User: The target is CRISPR-associated endoribonuclease Cas2: MTENMYYVAYDITDNDVRTAVIQILKNAGFTRIQKSVFCGKISGQQKKDIIEMVKTQITDNDSFYMFLACKQCFGKITIVGKPFDKEYVSNEKGAEVF

The starting nanobody, numbered sequentially along its chain, is: QVQLQESGGGLVQAGGSLRLSCAASGTISSIASMGWYRQAPGKEREFVATIFRTGLTVYADSVKGRFTISRDNAKNTVYLQMNSLKPEDTAVYYCAVVVRDRSGNSRAKWYWGQGTQVTVSS

Predicted starting complex, target first:
């Protein structure tokens, strides 16, 4: 199954809507890397499912962006400040215990 | 307009089970999702689980593996089977139904039940 890396950035003000979208992303294996930014590796079908679910939850004033990242591009991200675990996010590590 | 009728709450000992129900009536042909949120005293309302029209389900991390959401399309009713209950599951549980609005400013429209109390004693 072909999987690609995506960044997700959203702007969702209603708490109930935002928490639903966060859980949609977490259930799909995304990791929160900033307050409103997630990163994860997903299949084309997972992408379609996420888009469908998010569409049903958000309002006209909300936004939800998915940015495709090539593997080389993901490895070249510049981080200033608190880092995130690139290997965990890309599924190159085993499962993390909560 | 959507009207929601919740039931199934109550008092249960830790380790026990409860099943919540929420029946939707009214203008229900456009329901996009049905789900559950909960609010403990002094805390913000938090997501529990949602089932989408497609049959896809999403769970909060804290309930995954213990709670199961399901629905009966013929009755437009959503259920939350809550197993292995813990004292931290104590909250008012709210049914949430999301409908697609086709107006010029159309977006998801959210409808909320009145809530049902779930109390888990140790």
């Amino acid at each position: 199954m072909t999987e690609n890396m995506y960044y997700v950035a959203y702007d969702i003000t209603d708490n109930d809507v935002r928490t639903a979208v966060i859980q949609i992303l977490k259930n799909a294996g995304f990791t929160r890397i900033q307050k409103s930014v997630f990163c994860g590796k997903i299949s084309g079908q997972q992408k379609k499912d996420i888009i469908e679910m998010v569409k049903t939850q958000i309002t006209d004033n909300d936004s939800f962006y998915m940015f495709l990242a090539c593997k080389q591009c993901f490895g070249k991200i510049t981080i200033v400040g608190k880092p995130f675990d690139k290997e965990y996010v890309s599924n190159e590590k085993g499962a993390e215990v909560f | 307009q959507v009207q929601l009728q919740e039931s199934g709450g109550g008092l249960v000992q830790a380790g026990g089970s409860l099943r919540l129900s929420c029946a939707a009536s009214g203008t229900i042909s456009s329901i996009a999702s049905m789900g559950w949120y909960r609010q403990a005293p002094g805390k913000e309302r938090e997501f529990v689980a949602t089932i989408f029209r497609t049959g896809l389900t999403v769970y909060a991390d804290s309930v995954k593996g213990r709670f199961t959401i399901s629905r009966d399309n013929a009755k437009n009713t959503v259920y939350l089977q809550m197993n292995s209950l813990k004292p931290e599951d104590t909250a008012v549980y709210y049914c949430a139904v999301v409908v697609r609005d086709r107006s010029g400013n159309s977006r998801a429209k959210w409808y909320w039940g009145q809530g049902t109390q779930v109390t888990v004693s140790s």

Reply: All structures and binding outcomes here are computed predictions rather than measurements.

User: What does V58I/R107G do in the first trial?

Reply: Binder V58, in CDR2, rests against target Q23, I24 and N27, while R107, in CDR3, forms a salt bridge with target D60. The variant is predicted to bind worse. It docks differently, with I58 against target I24 and Q57. Losing the charge pair may contribute.

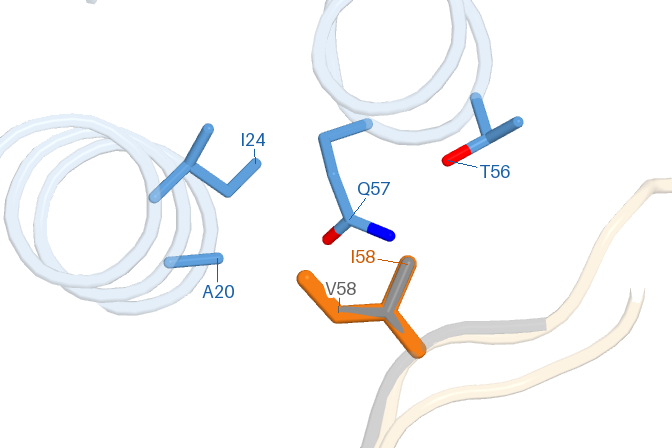
V58I near target A20, I24, T56 and Q57, with the old binder overlaid on the new pose (old side chain gray, new orange, target blue). These views use one predicted model apiece and draw its polar contacts as dashes; the text counts only contacts that most of the models share.

User: What about F52W/W110I?

Reply: Binder F52 contacts target M53 and Q57. In CDR3, W110 lies against target V17 and Q57 and hydrogen-bonds to the latter's backbone. Computed binding goes down sharply. No reliable pose emerges, though isoleucine's inability to donate that side-chain bond is one plausible cause.

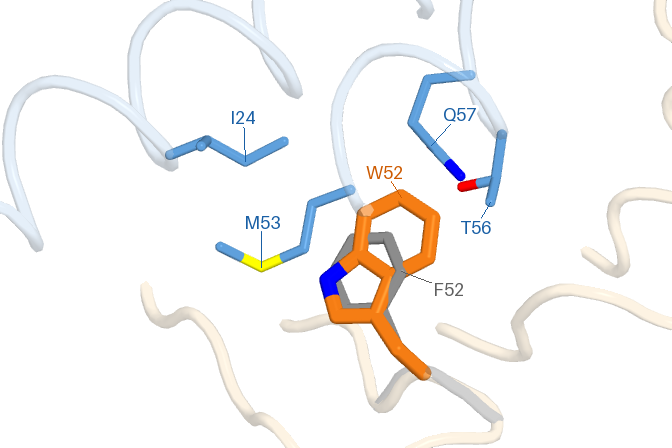
F52W overlaid on the earlier pose, near target I24, M53, T56 and Q57.

User: And N105D/R107G?

Reply: Binder N105 has no stable contact, and R107 pairs with target D60. Predicted affinity is about unchanged, so the starting design remains the running best. The pose shifts again, with the backbone of D105 bonding to target Y88. Both R107G variants move, suggesting that the arginine helps set the orientation.

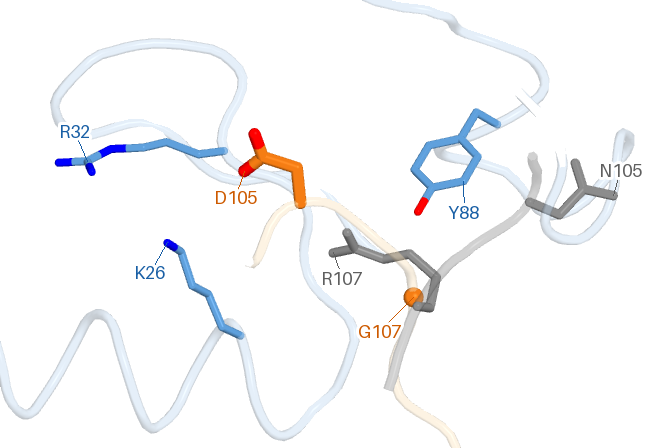
N105D/R107G near target K26, R32 and Y88, with the old binder overlaid on the new pose.

User: How does F52S/R102D fare?

Reply: Binder F52 leans on target M53 and Q57, while R102 has no lasting partner. The modelled interface improves, making this the running best. S52 and binder T54 hydrogen-bond to target E52, which binder L56 now also touches. D102 makes no stable contact, so the gain could reflect either the new bonds or an indirect effect of charge.

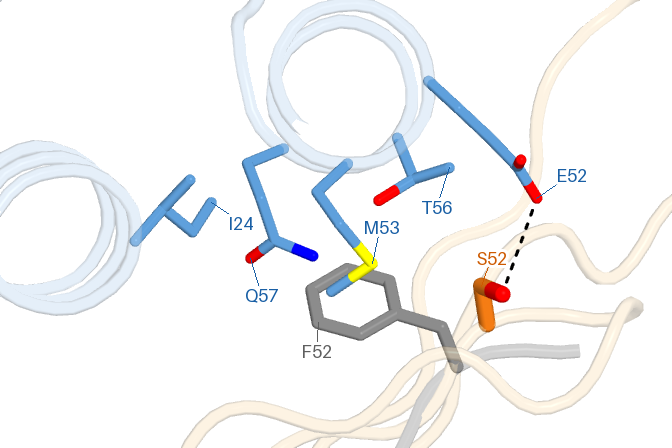
F52S among target I24, E52, M53, T56 and Q57.

User: From there, what does V58F/R100Y do?

Reply: Binder V58 sits among target Q23, I24, N27 and M53, and R100 hydrogen-bonds to the backbone of target K55. The pair is computed to be strongly unfavorable. The binder cannot be placed with confidence. Phenylalanine may crowd the target helices, or the arginine's bond may be missed.

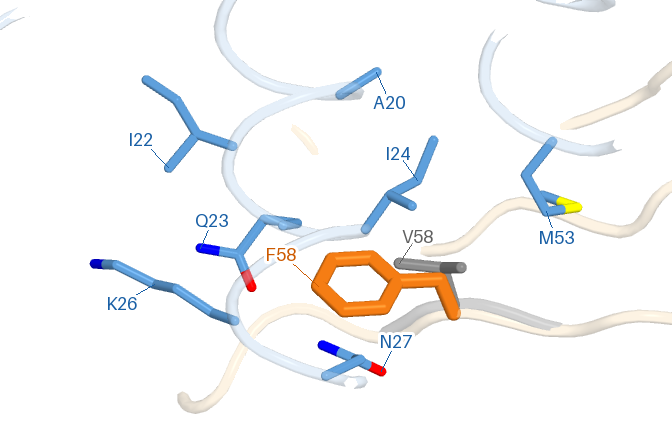
V58F overlaid on the earlier pose, near target Q23, I24, N27 and M53.

User: What happens with L56P/R107Q?

Reply: Binder L56 touches target D49, E52 and M53, and R107 pairs with target D60. These substitutions are expected to reduce affinity greatly. There is no dependable pose to inspect, but proline could distort CDR2, and glutamine lacks the charge for a salt bridge.

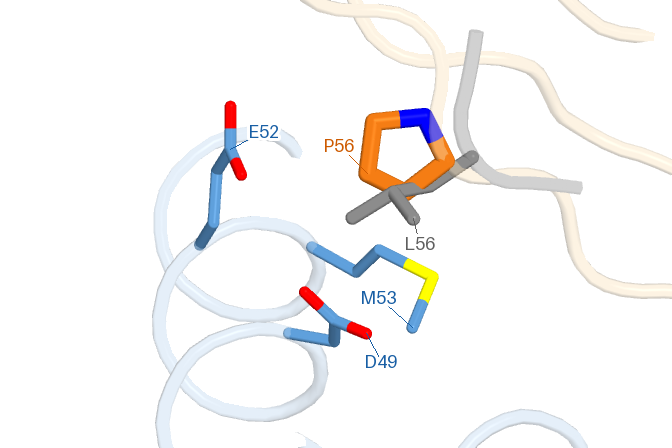
L56P beside target D49, E52 and M53.

User: And S52F/L56K?

Reply: Binder S52 hydrogen-bonds to target E52, and L56 lies along target D49, E52 and M53. Computed binding goes up, and the running best now carries L56K/R102D with F52 restored. The ring covers target I24, M53 and Q57, while K56 forms a salt bridge with target D49. Binder D61 also pairs with target K26, although binder T54 loses its bond. Lysine probably suits this acidic spot, but its effect cannot be separated from the ring's return.

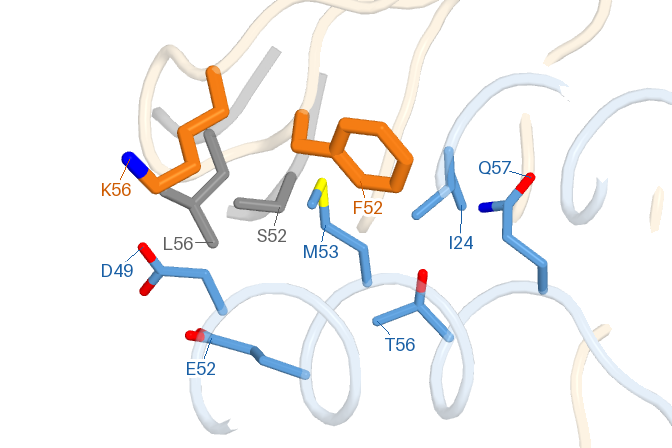
S52F/L56K with target I24, D49, E52, M53 and Q57.

User: What does S33A/V58A do to that design?

Reply: Binder S33, in CDR1, hydrogen-bonds to target Q57, and V58 contacts target Q23, I24 and N27. The modelled interface deteriorates markedly. A33 only grazes target T56 and Q57, and A58 keeps just target I24. The missing hydroxyl and the thinner packing may both matter.

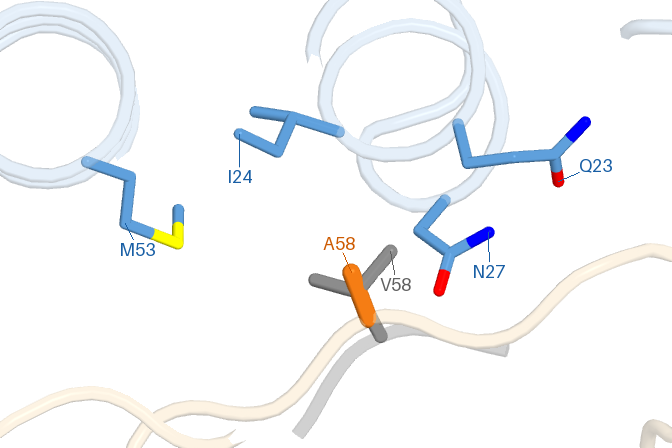
V58A facing target Q23, I24, N27 and M53.

User: How about T57K/W110F?

Reply: Binder T57 brushes target N27, while W110 contacts target V17 and Q57 and bonds to the Q57 backbone. This variant is predicted to bind far worse. K57 remains peripheral, and F110 retains only target V17. Phenylalanine lacks tryptophan's reach and ring NH, a likely cost despite new hydrogen bonds elsewhere.

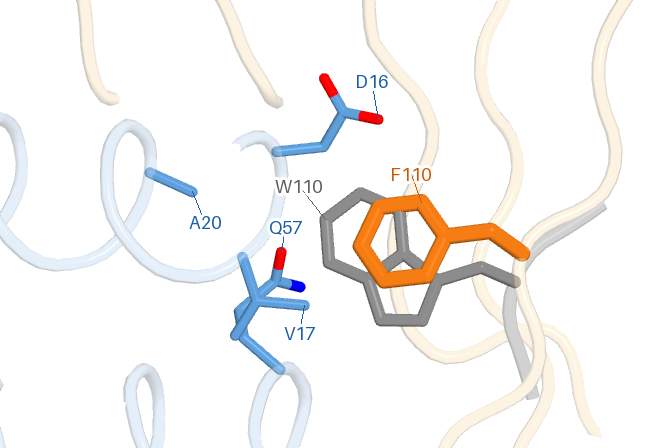
W110F near target D16, V17, A20 and Q57.

User: What comes of V58W/V98N?

Reply: Binder V58 meets target Q23, I24 and N27, and V98 lightly touches target T56 and Q57. Computed binding drops steeply. No convincing pose is found, as in the trial containing V58F, which suggests limited room for an aromatic ring. V98N could also contribute.

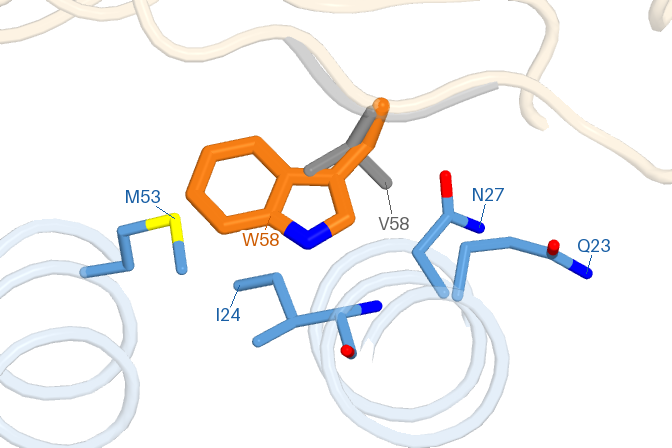
V58W overlaid on the earlier pose, near target Q23, I24, N27 and M53.

User: And S33Q/W110N?

Reply: Both original binder residues hydrogen-bond to target Q57, and W110 also covers target V17. The change is computed to be highly unfavorable. The binder's placement is uncertain, but glutamine may be too long for serine's role, and asparagine offers little nonpolar surface.

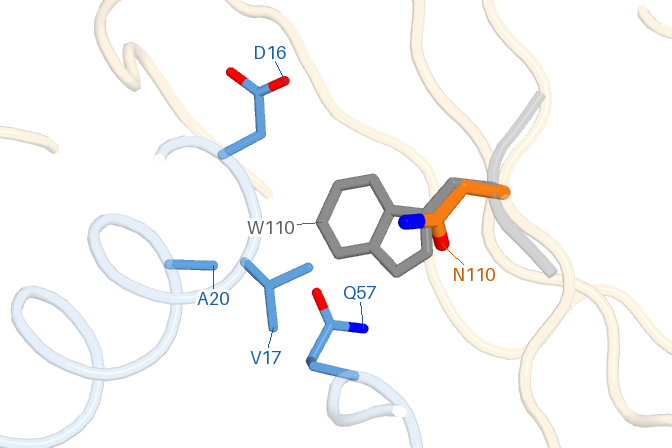
W110N overlaid on the earlier pose, near target D16, V17, A20 and Q57.

User: What does A32L/K56L give?

Reply: Binder A32 rests on target T56, and K56 pairs with target D49. A large loss of affinity is expected. The binder repositions, leaving L32 skimming target K26 and N27, and L56 on target A20. Earlier designs hold the original pose with L56, so added bulk at 32 may drive the move, perhaps helped by the lost salt bridge.

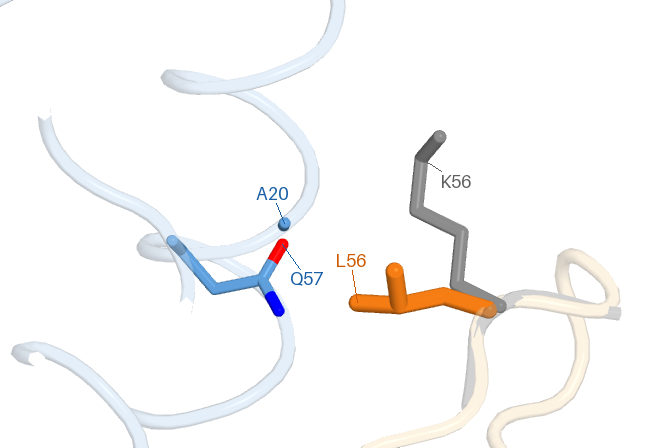
K56L near target A20 and Q57, with the old binder overlaid on the new pose.

User: How does T54Y/K56I compare?

Reply: Binder T54 has no stable contact in the running best, while K56 bridges to target D49. The modelled interface deteriorates greatly. Y54 finds no steady partner, and I56 lies against target D49 and M53. Nonpolar packing seems a poor replacement for the charge pair, though the tyrosine's share is unknown.

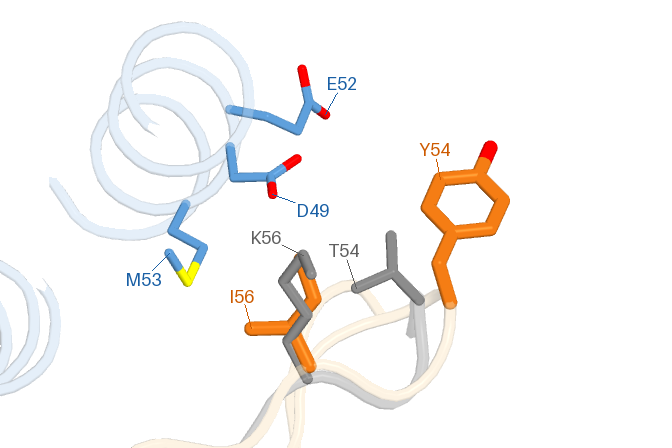
T54Y/K56I beside target D49, E52 and M53.

User: What about A108I/W110Y?

Reply: Binder A108 touches target Q57, and W110 spans target V17 and Q57, bonding to the latter's backbone. The pair is predicted to bind much worse. I108 reaches target Q57, I58 and T59. Y110 keeps target V17 but bonds to the Q57 side chain instead, and binder R107 loses target D60. The added packing apparently cannot offset the lost backbone bond and salt bridge.

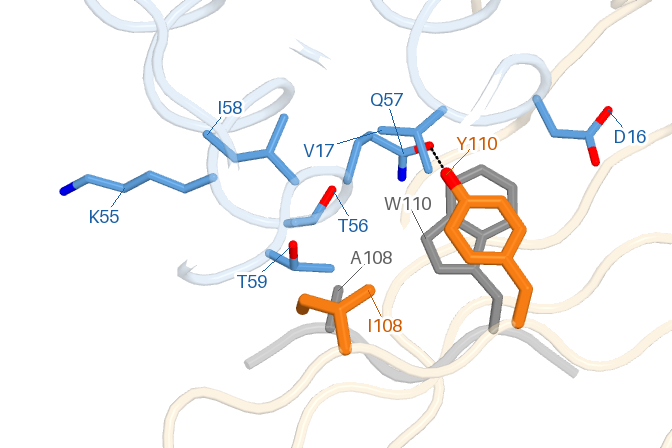
A108I/W110Y with target V17, Q57, I58 and T59.

User: And A32Y/V58I?

Reply: Binder A32 contacts target T56, and V58 contacts target Q23, I24 and N27. Computed binding holds about level, so the running best stays. Both new residues keep those partners. Binder R53 gains a salt bridge to target E52 as binder D61 loses its own to target K26, possibly an even trade. Since tyrosine fits at 32, size alone cannot explain the A32L trial.

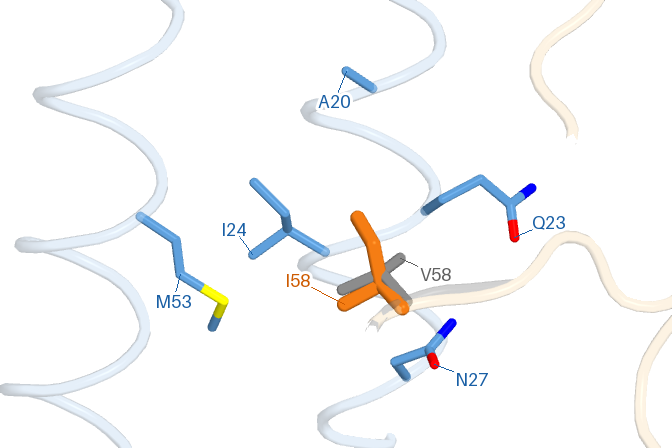
V58I among target A20, Q23, I24, N27 and M53.

User: What happens with S33G/V58A?

Reply: Binder S33 bonds to target Q57, and V58 nestles against target Q23, I24 and N27. The substitutions are expected to reduce affinity substantially. No trustworthy pose results. As with S33A/V58A, trimming both side chains probably sacrifices a hydrogen bond and close packing.

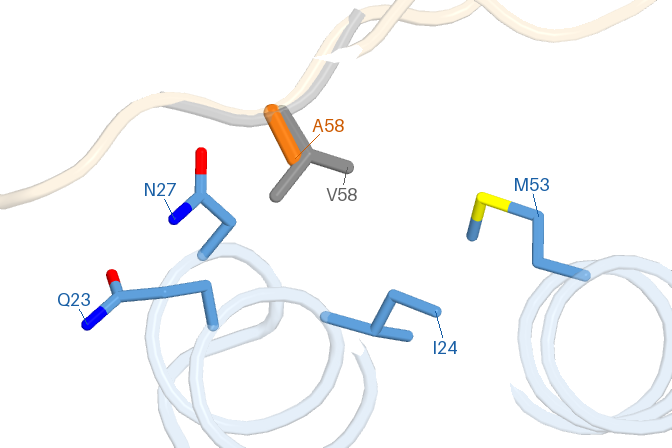
V58A overlaid on the earlier pose, near target Q23, I24, N27 and M53.

User: And S33H/Y59F?

Reply: Binder S33 bonds to target Q57, and the backbone of Y59 bonds to target N27. The result is computed to be very unfavorable. F59 keeps its backbone bond, and H33 bonds to target Q57 and the T56 backbone. However, binder F52 loses target I24 and Q57, and V58 loses target N27. Histidine may gain its contacts by displacing those of its neighbors.

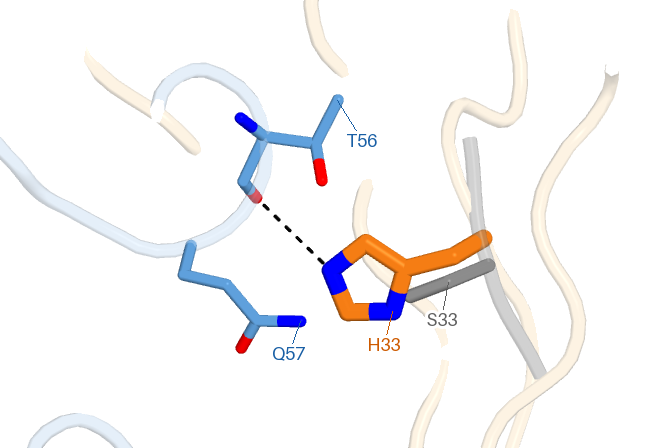
S33H beside target T56 and Q57.

User: Which design is best overall?

Reply: The L56K/R102D design is predicted to bind far better than the start, with a confidently modelled interface. Its sequence is: QVQLQESGGGLVQAGGSLRLSCAASGTISSIASMGWYRQAPGKEREFVATIFRTGKTVYADSVKGRFTISRDNAKNTVYLQMNSLKPEDTAVYYCAVVVRDDSGNSRAKWYWGQGTQVTVSS

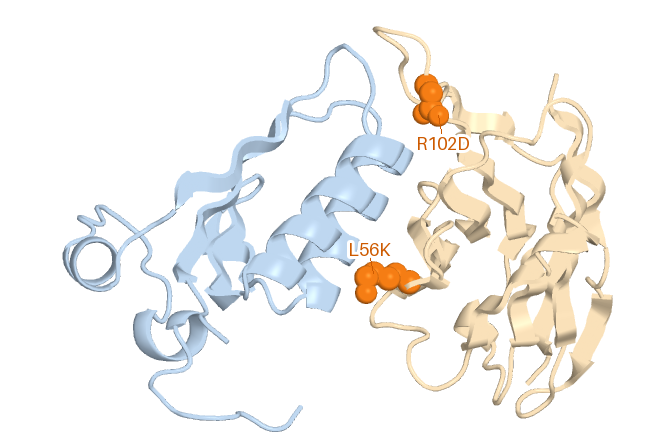
The whole complex, with the target pale blue, the binder pale orange and the L56K/R102D side chains as orange spheres.

User: What does this target want from a binder?

Reply: The predictions favor snug packing on its helices, flanked by charge pairs. Binder W110 supplies a broad ring and a bond to the target Q57 backbone, S33 a small hydroxyl for that glutamine's side chain, and F52 an aromatic face for target I24 and M53, although serine is tolerated there alongside R102D. Position 58 suits a compact branched residue, valine or possibly isoleucine.

Around these, binder K56 and R107 offer positive charge to target D49 and D60. Framework R45 and D61 pair with target D16 and K26, and framework Y37, F47 and W112 add packing, though none of these five is varied. Contacts do not explain any benefit from binder D102.

The predictions argue against replacing W110 or S33, putting alanine or an aromatic residue at 58, or removing the charge at 56. Because every trial pairs two substitutions, each of these preferences remains an inference.